A protein surface that mixes oily and charged side chains sets a binder two tasks at once. It must cover the nonpolar parts closely enough to exclude water, and it must repay any polar group it buries with a hydrogen bond or an opposite charge. Our target, a cyanovirin-N domain-containing protein from an unclassified Pseudogymnoascus, offers such a mixture on its strands and neighbouring loops. The binder is a nanobody. Nothing here is measured: every structure and every effect on binding is a prediction.

The target sequence: MHFTGTALSLLLALPLPLANPCASGEIGIGYTVFTSIGTGPGGPGPTHVDSTIFADNCDTLDNAADRSNFCTASWSDGYGASCYENDALSVLVPGQLYFPCYKPSGNGLCGNFLFGHAQVFFCCQKLG

The starting nanobody: QVQLVESGGGSVQAGGSLRLSCAASGSISSFYLLAWFRQAPGKGREGVAVIVGGTLYADAVKGRFTISQDNAKNTLYLQMNSLKPEDTAMYYCAASTYNPRNSRASLRDYIQYWGQGTQVTVSS

The predicted pose of the binder on its target:
Amino acid sequence: MHFTGTALSLLLALPLPLANPCASGEIGIGYTVFTSIGTGPGGPGPTHVDSTIFADNCDTLDNAADRSNFCTASWSDGYGASCYENDALSVLVPGQLYFPCYKPSGNGLCGNFLFGHAQVFFCCQKLG
Amino acid sequence: QVQLVESGGGSVQAGGSLRLSCAASGSISSFYLLAWFRQAPGKGREGVAVIVGGTLYADAVKGRFTISQDNAKNTLYLQMNSLKPEDTAMYYCAASTYNPRNSRASLRDYIQYWGQGTQVTVSS
Repeated sequence: MHFTGTALSLLLALPLPLANPCASGEIGIGYTVFTSIGTGPGGPGPTHVDSTIFADNCDTLDNAADRSNFCTASWSDGYGASCYENDALSVLVPGQLYFPCYKPSGNGLCGNFLFGHAQVFFCCQKLG
Repeated sequence: QVQLVESGGGSVQAGGSLRLSCAASGSISSFYLLAWFRQAPGKGREGVAVIVGGTLYADAVKGRFTISQDNAKNTLYLQMNSLKPEDTAMYYCAASTYNPRNSRASLRDYIQYWGQGTQVTVSS
């Protein structure tokens, strides 16, 4: 596979391939997909999907292990999500409810891809 | 069609309290969003308090105002304490069953139903 053109494309758009899916001051909600890397008898481990609440810079604020549906995930104290038909309606972080929520315009990719990937499905705004 | 009717407005001295009520013609429990907005003369309508899977308050009223609902009475409330002259405005009840959007929107853009408003005047 030849990728000679891809380096030039990075020059144009991705300052920084870290373009955050949510605007400054918003909270994201979605998933972190992580694959255990092992060379043992079973080979690579299973893929894990955690429900995740993200800061606007893609830092993880809370993570609900082994949950592939953030609408039913069991969050840490002070964190939460309310949904309508699997769409995020609002997201709670300690001391602050974020609403309204919307789907980001891009693919929602967030954070470092070294050990897996994270994807924001909804960005939630702070009421005014 | 849902109708929302506010009551409980009036004139009060600074530091006083008022409780606004909003009677709904349909089941209030079927709304995903219930809110109070306010509009001062010459200004835009702004969100004050919201119920949407939790409660949310504008910074200017946090700690002084409390939104609540009584589903049995089909009524939304706004308890307003420690009132200030800058709280003077027309107060509106708002509600929606609207789904989340696929693009950024303001709280106002979610509202399907508005009441007629009730005037609150806070004198110094």

Residues are numbered sequentially along each chain, with no antibody numbering scheme. Each trial edits the best design so far, called the parent, and is compared with it. CDR1, CDR2 and CDR3 are the nanobody's binding loops.

## Trial 1: position 54

The edit is G54->K in CDR2, where the glycine only grazes target L97. Predicted binding seems weaker than the parent's. The variant has no reliable pose, so there are no new contacts to inspect. A charged side chain may be hard to accommodate beside a leucine.

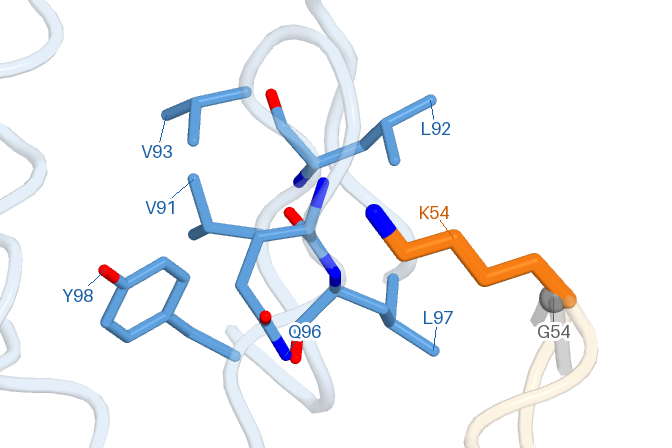
G54->K laid onto the parent's pose near target Q96, L97 and Y98, with the old side chain gray, the new one orange and target residues blue. Only one of the repeated predictions is pictured each time, with dashes for its possible hydrogen bonds; the description keeps to bonds found in a majority of the models.

## Trial 2: position 33

L33->K replaces a CDR1 leucine that rests against target F99. Modelling suggests that the binder loses affinity, and no convincing complex emerges. Leucine suits an aromatic ring, whereas lysine would probably have to shed water from its charged tip with no acid to pair with.

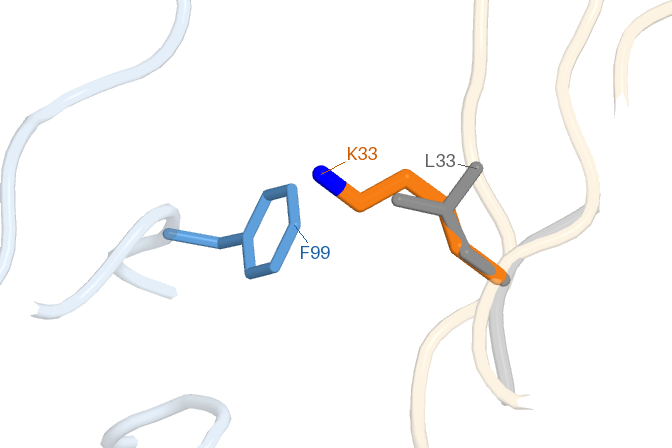
L33->K laid onto the parent's pose, beside target F99.

## Trial 3: position 52

V52->L alters a CDR2 valine that packs against target L89 and F99 while its backbone hydrogen-bonds to target S90. The computed consequence is a loss in binding, with the pose left uncertain. Both residues are hydrophobic, so shape is the likely issue: leucine is longer and branches farther from the backbone.

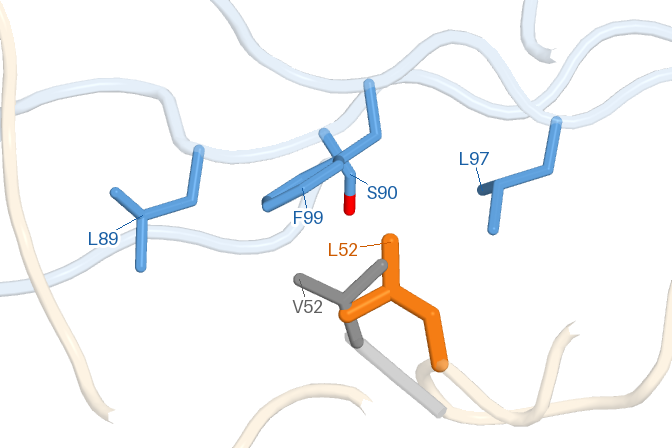
V52->L with target L89, S90, L97 and F99.

## Trial 4: position 103

S103->T adds a methyl group to a CDR3 serine that brushes target Y102. The predicted outcome is about the same affinity. Threonine makes the same faint contact, so the methyl apparently finds little to do. The parent stays.

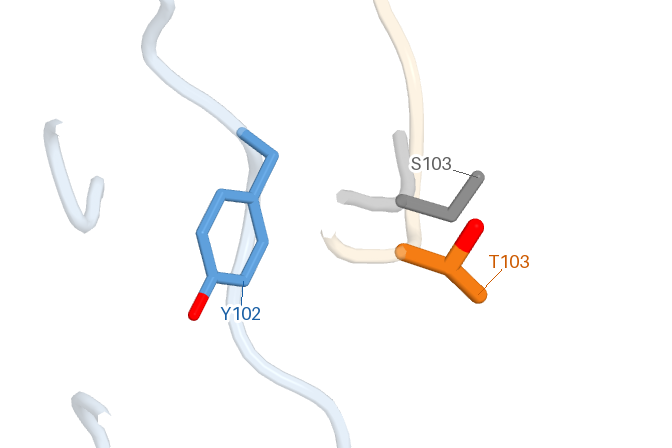
S103->T beside target Y102.

## Trial 5: positions 50, 54, 55 and 107

The edits are V50->I/G54->L/T55->L/L107->N. In CDR2, V50 lightly touches target L127, and G54 and T55 skim target L97. In CDR3, L107 packs against target F99 and L127.

If tested, this variant is expected to come out behind the parent. It has no dependable pose. A polar amide at 107 could spoil a hydrophobic contact, but the added bulk in CDR2 could also be responsible.

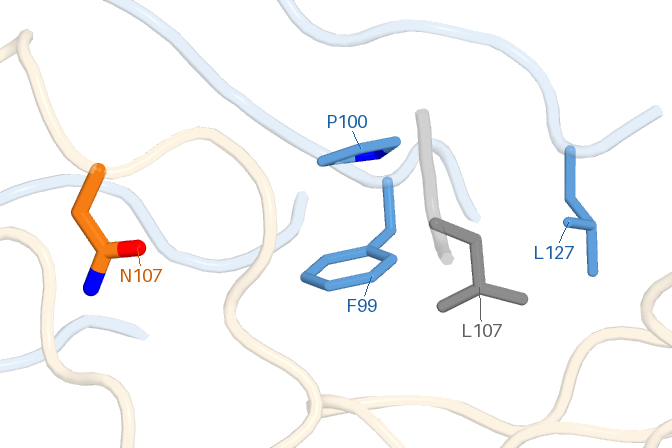
L107->N laid onto the parent's pose, with target F99, P100 and L127.

## Trial 6: position 56

L56->N changes a CDR2 leucine lying against target L97 and L127. With this edit, predicted binding stays about the same. The asparagine still contacts both leucines and adds hydrogen bonds to target Q96 and the backbone of target L97. Those bonds plausibly just repay the cost of taking an amide out of water. The edit is not carried forward.

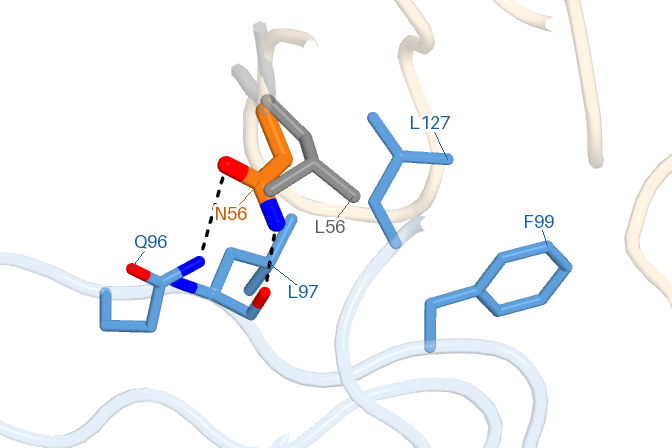
L56->N with target Q96, L97, F99 and L127.

## Trial 7: position 104

R104->M replaces a CDR3 arginine that forms a salt bridge with target E26, packs against target Y102 and Q125, and hydrogen-bonds to that glutamine. Computed binding seems weaker than the parent's, and the model cannot place the variant with confidence. Methionine keeps a long, flexible chain but lacks the charged head, which suggests that arginine's polar interactions matter here.

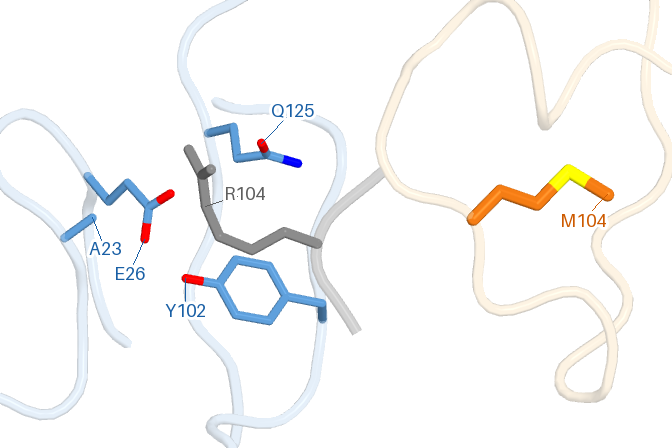
R104->M laid onto the parent's pose, with target A23, E26, Y102 and Q125.

## Trial 8: position 105

A105->I enlarges a CDR3 alanine whose backbone hydrogen-bonds to target Q125. Modelling suggests that the binder gains affinity. Isoleucine keeps that bond and reaches target P100, while binder R101 now packs against target Y102. The larger side chain probably covers a piece of the proline ring that alanine leaves open. This variant becomes the parent.

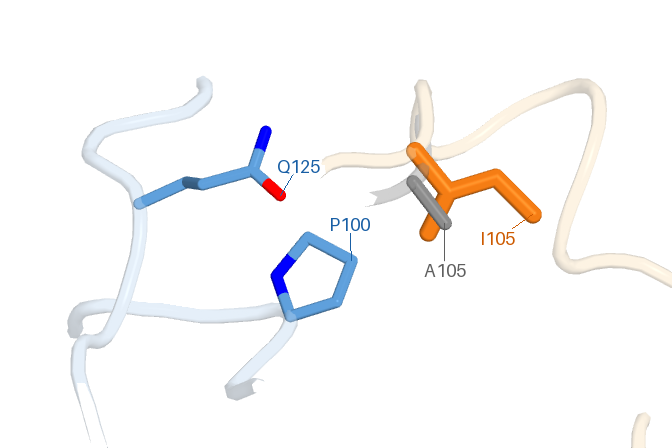
A105->I with target P100 and Q125.

## Trial 9: positions 98, 102, 105 and 110

Y98->F/N102->D/I105->T/Y110->T all fall in CDR3. Binder Y98 packs against target Y84, D87 and L89 and hydrogen-bonds to the aspartate, while N102 grazes target Y102 and K103. I105 has the contacts just described, and Y110 lies on target F99 and P100.

The predicted consequence is weaker binding, without a trustworthy pose. Phenylalanine lacks the hydroxyl for bonding to target D87, and the threonines offer less nonpolar surface. Either could contribute, but the edits cannot be separated.

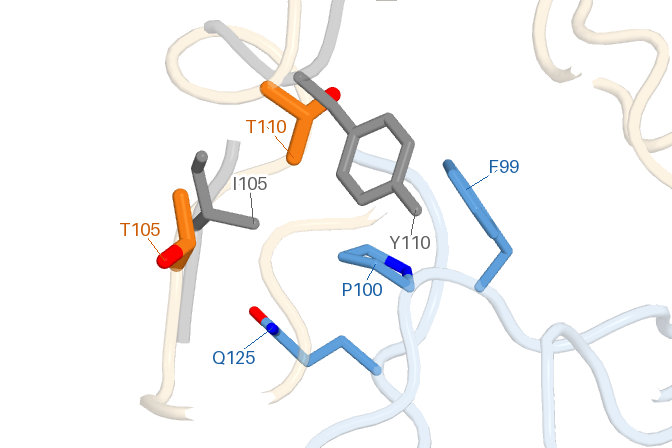
I105->T/Y110->T with target F99, P100 and Q125.

## Trial 10: positions 58, 104, 105 and 107

The edits are A58->Y/R104->N/I105->N/L107->P. A58 in CDR2 just reaches target G128. In CDR3, R104 pairs with target E26, I105 covers target P100, and L107 sits against target F99 and L127.

The predicted outcome is a large loss of affinity, and no pose is reliable. The set removes a charge partner and two hydrophobic side chains while proline constrains the backbone, so several causes are plausible.

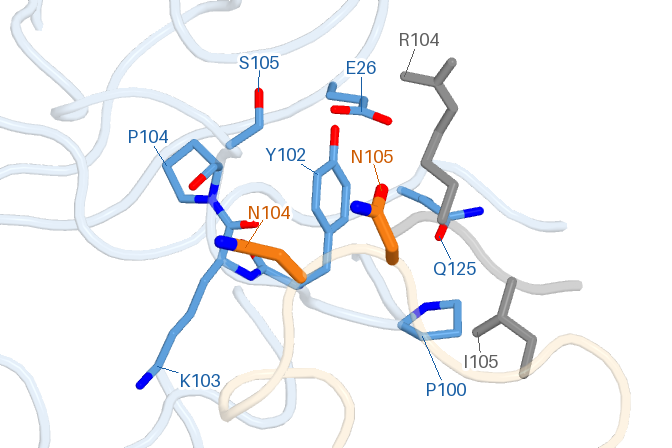
R104->N/I105->N laid onto the parent's pose, with target residues including E26, P100, Y102 and Q125.

## Trial 11: positions 32, 100, 110 and 111

The edits are Y32->F/P100->E/Y110->L/I111->M. In this parent, Y32 in CDR1 packs against target L89, and Y110 in CDR3 against target F99 and P100. Binder P100 and I111, also in CDR3, make no lasting contact.

If tested, this variant is expected to come out far ahead of the parent. The pose shifts, putting F32 against target Y84 and L110 against target P100, while E100 and M111 still have no steady partner. Binder V50 and L56 gain contact with target F99, and A58 with target L127. In exchange, binder V52 loses its backbone bond to target S90, L56 leaves target L127, and Y98 leaves target Y84.

The gain may come from reseating CDR2 around target F99, though no single edit can be credited. All four edits are carried forward.

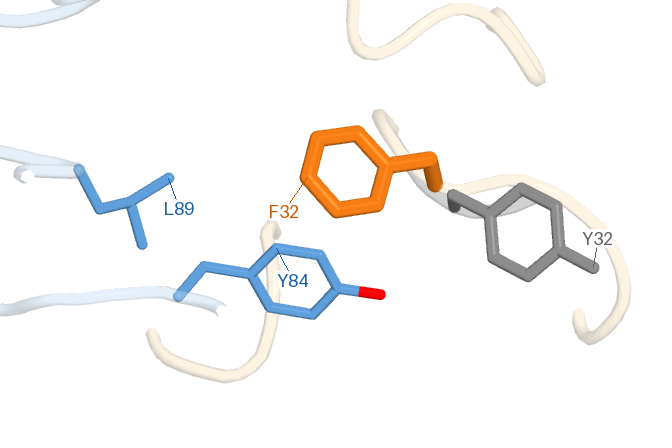
Y32->F with target Y84 and L89, the old binder laid onto the new pose.

## Trial 12: positions 33, 101, 105 and 107

The edits are L33->M/R101->G/I105->R/L107->V. L33 in CDR1 contacts target F99. In CDR3, R101 now forms salt bridges with target E85 and D87 and a backbone-to-backbone hydrogen bond with target K103. I105 bonds through its backbone to target Q125, and L107 packs against target F99 and P100.

With these edits, binding is predicted to weaken. The pose moves again. M33 and V107 still reach target F99, and R105 keeps the backbone bond, but G101 only skims the surface. Among other rearrangements, binder D59 gains a salt bridge to target K126, while V50 loses target F99 and F32 trades target Y84 for F99. Losing the salt bridges of R101 is a plausible cause, though not an isolated one.

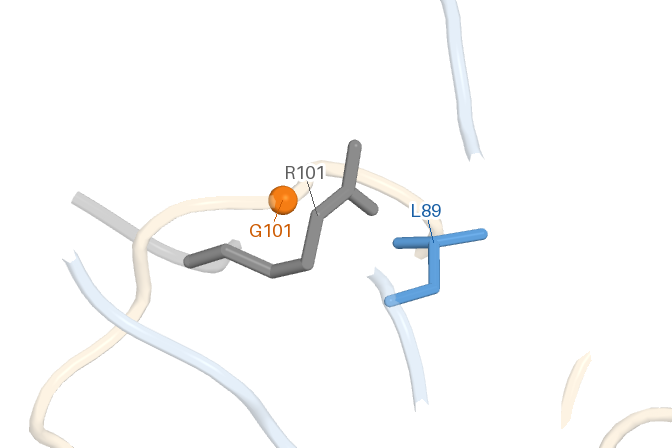
R101->G near target L89, the old binder laid onto the new pose.

## Trial 13: positions 99, 101, 102 and 110

N99->D/R101->S/N102->D/L110->Y changes CDR3 alone. N99 grazes target Y84, R101 pairs with target E85 and D87, N102 brushes target K103, and L110 rests on target P100.

Predicted binding seems far weaker than the parent's, and the model settles on no clear pose. The loop loses a positive charge and gains two negative ones near the target's acids, so repulsion may contribute.

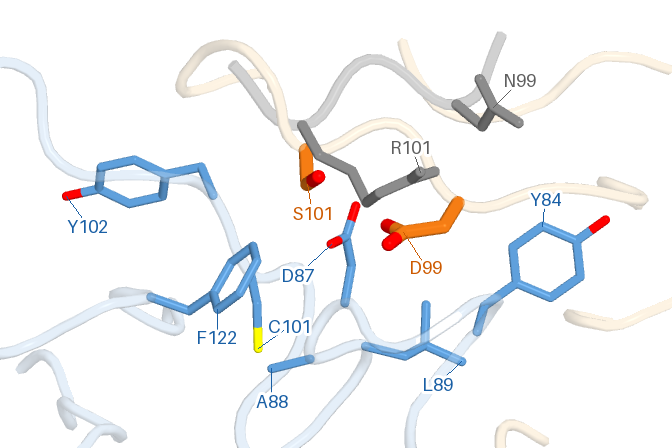
R101->S/N99->D with target residues including Y84, D87, L89 and Y102.

## Trial 14: position 102

N102->D alone puts a charge on the CDR3 residue that lightly touches target K103. Modelling suggests that the binder loses a great deal of affinity. The aspartate does form a salt bridge with that lysine, but binder L33 loses its contact with target F99. An exposed ion pair may be worth less than the lost packing, although the contacts do not fully explain so large a drop.

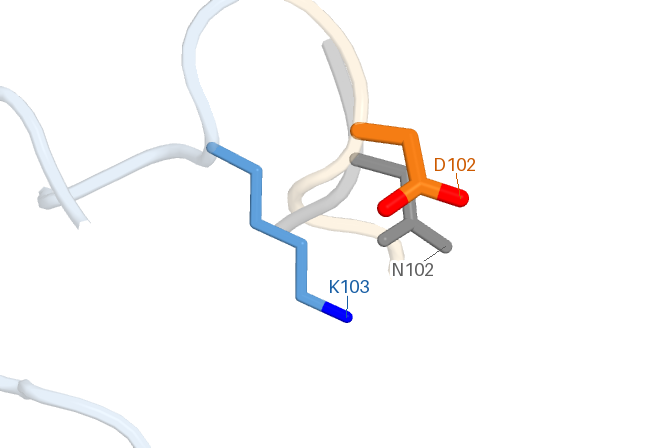
N102->D beside target K103.

## Trial 15: positions 103, 104, 107 and 110

The edits are S103->N/R104->Y/L107->V/L110->F, all in CDR3. S103 grazes target Y102, and R104 packs against that ring while pairing with target E26. L107 covers target F99 and P100, and L110 also touches the proline.

The computed consequence is a large loss in binding, with no credible pose. Tyrosine cannot replace the salt bridge, which fits the earlier results at 104, but reshaping both leucines may matter too.

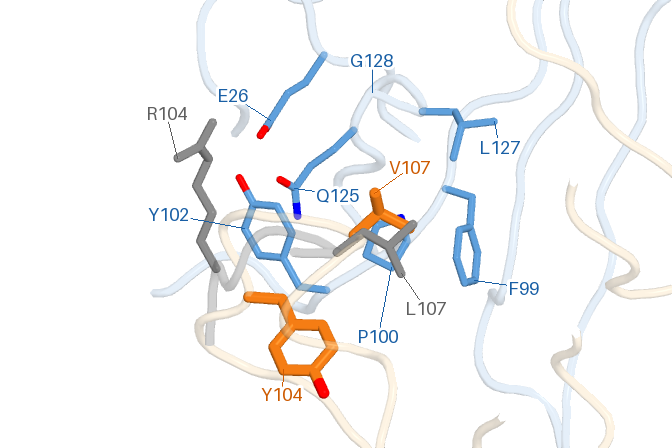
L107->V/R104->Y with target residues including E26, F99, P100 and Y102.

## Trial 16: positions 54, 59, 102 and 109

The edits are G54->I/D59->H/N102->D/D109->N. In CDR2, G54 has no steady contact in this parent, while D59 packs against target G95 and Q96 and hydrogen-bonds to the backbone of target L97. In CDR3, N102 brushes target K103, and D109 has no regular partner.

The predicted outcome is a gain of affinity, and this variant becomes the parent. I54 packs against target L89, and H59 rests on target G95 and bonds to its backbone. D102 pairs with target K103, while N109 stays out of contact.

Since N102->D alone is strongly unfavorable in the model, the other edits apparently offset it or change its setting. New hydrophobic contact at 54 may help, as may removing the acids at 59 and 109. The earlier losses involving lysine or leucine at 54 come from a different pose, so they need not mean that only glycine fits.

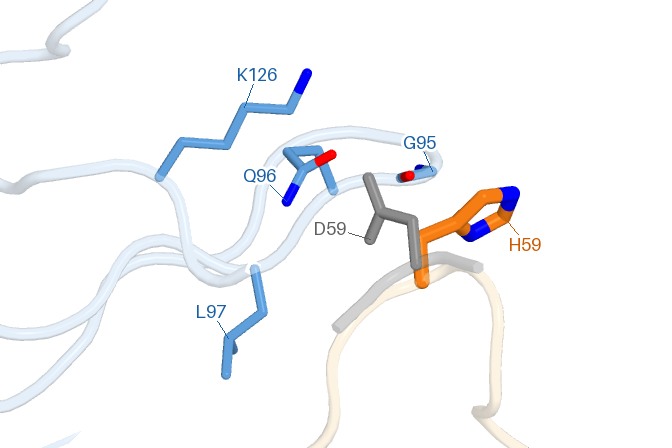
D59->H with target G95, Q96, L97 and K126.

## Trial 17: positions 101, 103, 105 and 106

R101->S/S103->I/I105->L/S106->A lies within CDR3. R101 pairs with target E85 and D87, and S103 skims target Y102. I105 bonds through its backbone to target Q125, which S106 lightly touches.

If tested, this variant is expected to come out far behind the parent. Its pose is unresolved. Every variant that replaces R101 fares worse, which points to its salt bridges, although other edits always accompany the change.

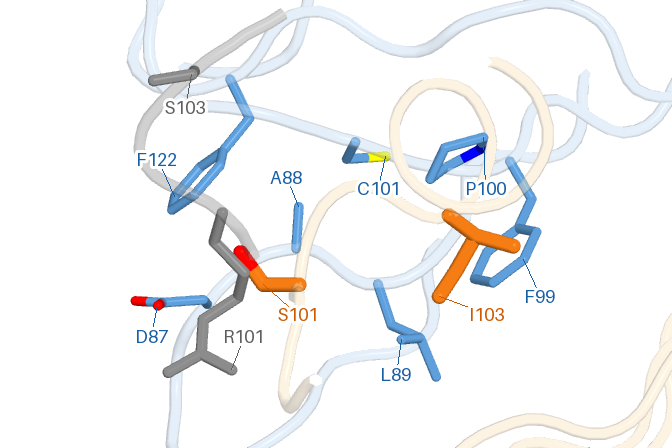
R101->S/S103->I laid onto the parent's pose, with target residues including D87, L89, F99 and P100.

## What the target asks of a binder

The best design comes from trial 16 and carries Y32->F/G54->I/D59->H/P100->E/N102->D/A105->I/D109->N/Y110->L/I111->M. Its interface is modelled with confidence, and its predicted binding is far better than that of the starting nanobody.

The final sequence: QVQLVESGGGSVQAGGSLRLSCAASGSISSFFLLAWFRQAPGKGREGVAVIVGITLYAHAVKGRFTISQDNAKNTLYLQMNSLKPEDTAMYYCAASTYNERDSRISLRNLMQYWGQGTQVTVSS

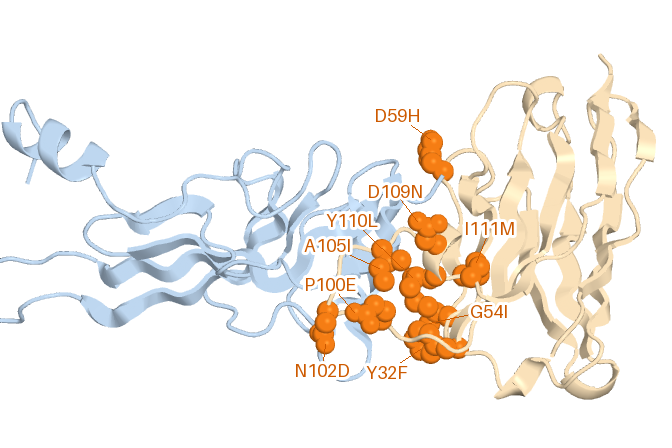
The final complex, with the target pale blue, the binder pale orange and side chains that differ from the start shown as orange spheres.

The predictions favor a hydrophobic centre built around target F99, which binder L33, V50, V52, L56 and L107 all contact. Around it, binder V52 and I54 cover target L89, F32 meets target Y84, and L107 and L110 cover target P100. Shape seems to count alongside hydrophobicity: valine is preferred to leucine at 52, and isoleucine to alanine at 105, where the backbone bonds to target Q125.

Beside that centre, the predictions favor arginines facing the target's acids: binder R104 for target E26, and binder R101 for target E85 and D87. The evidence is more direct for R104, which is also tested alone.

They argue against removing those arginines, placing lysine at 33 or 54, or judging an edit by its new polar bonds. Asparagine at 56 adds hydrogen bonds for no predicted gain, and aspartate at 102 belongs to an improved design only alongside other edits. In these models, a new polar contact is best sought while preserving the packing around target F99.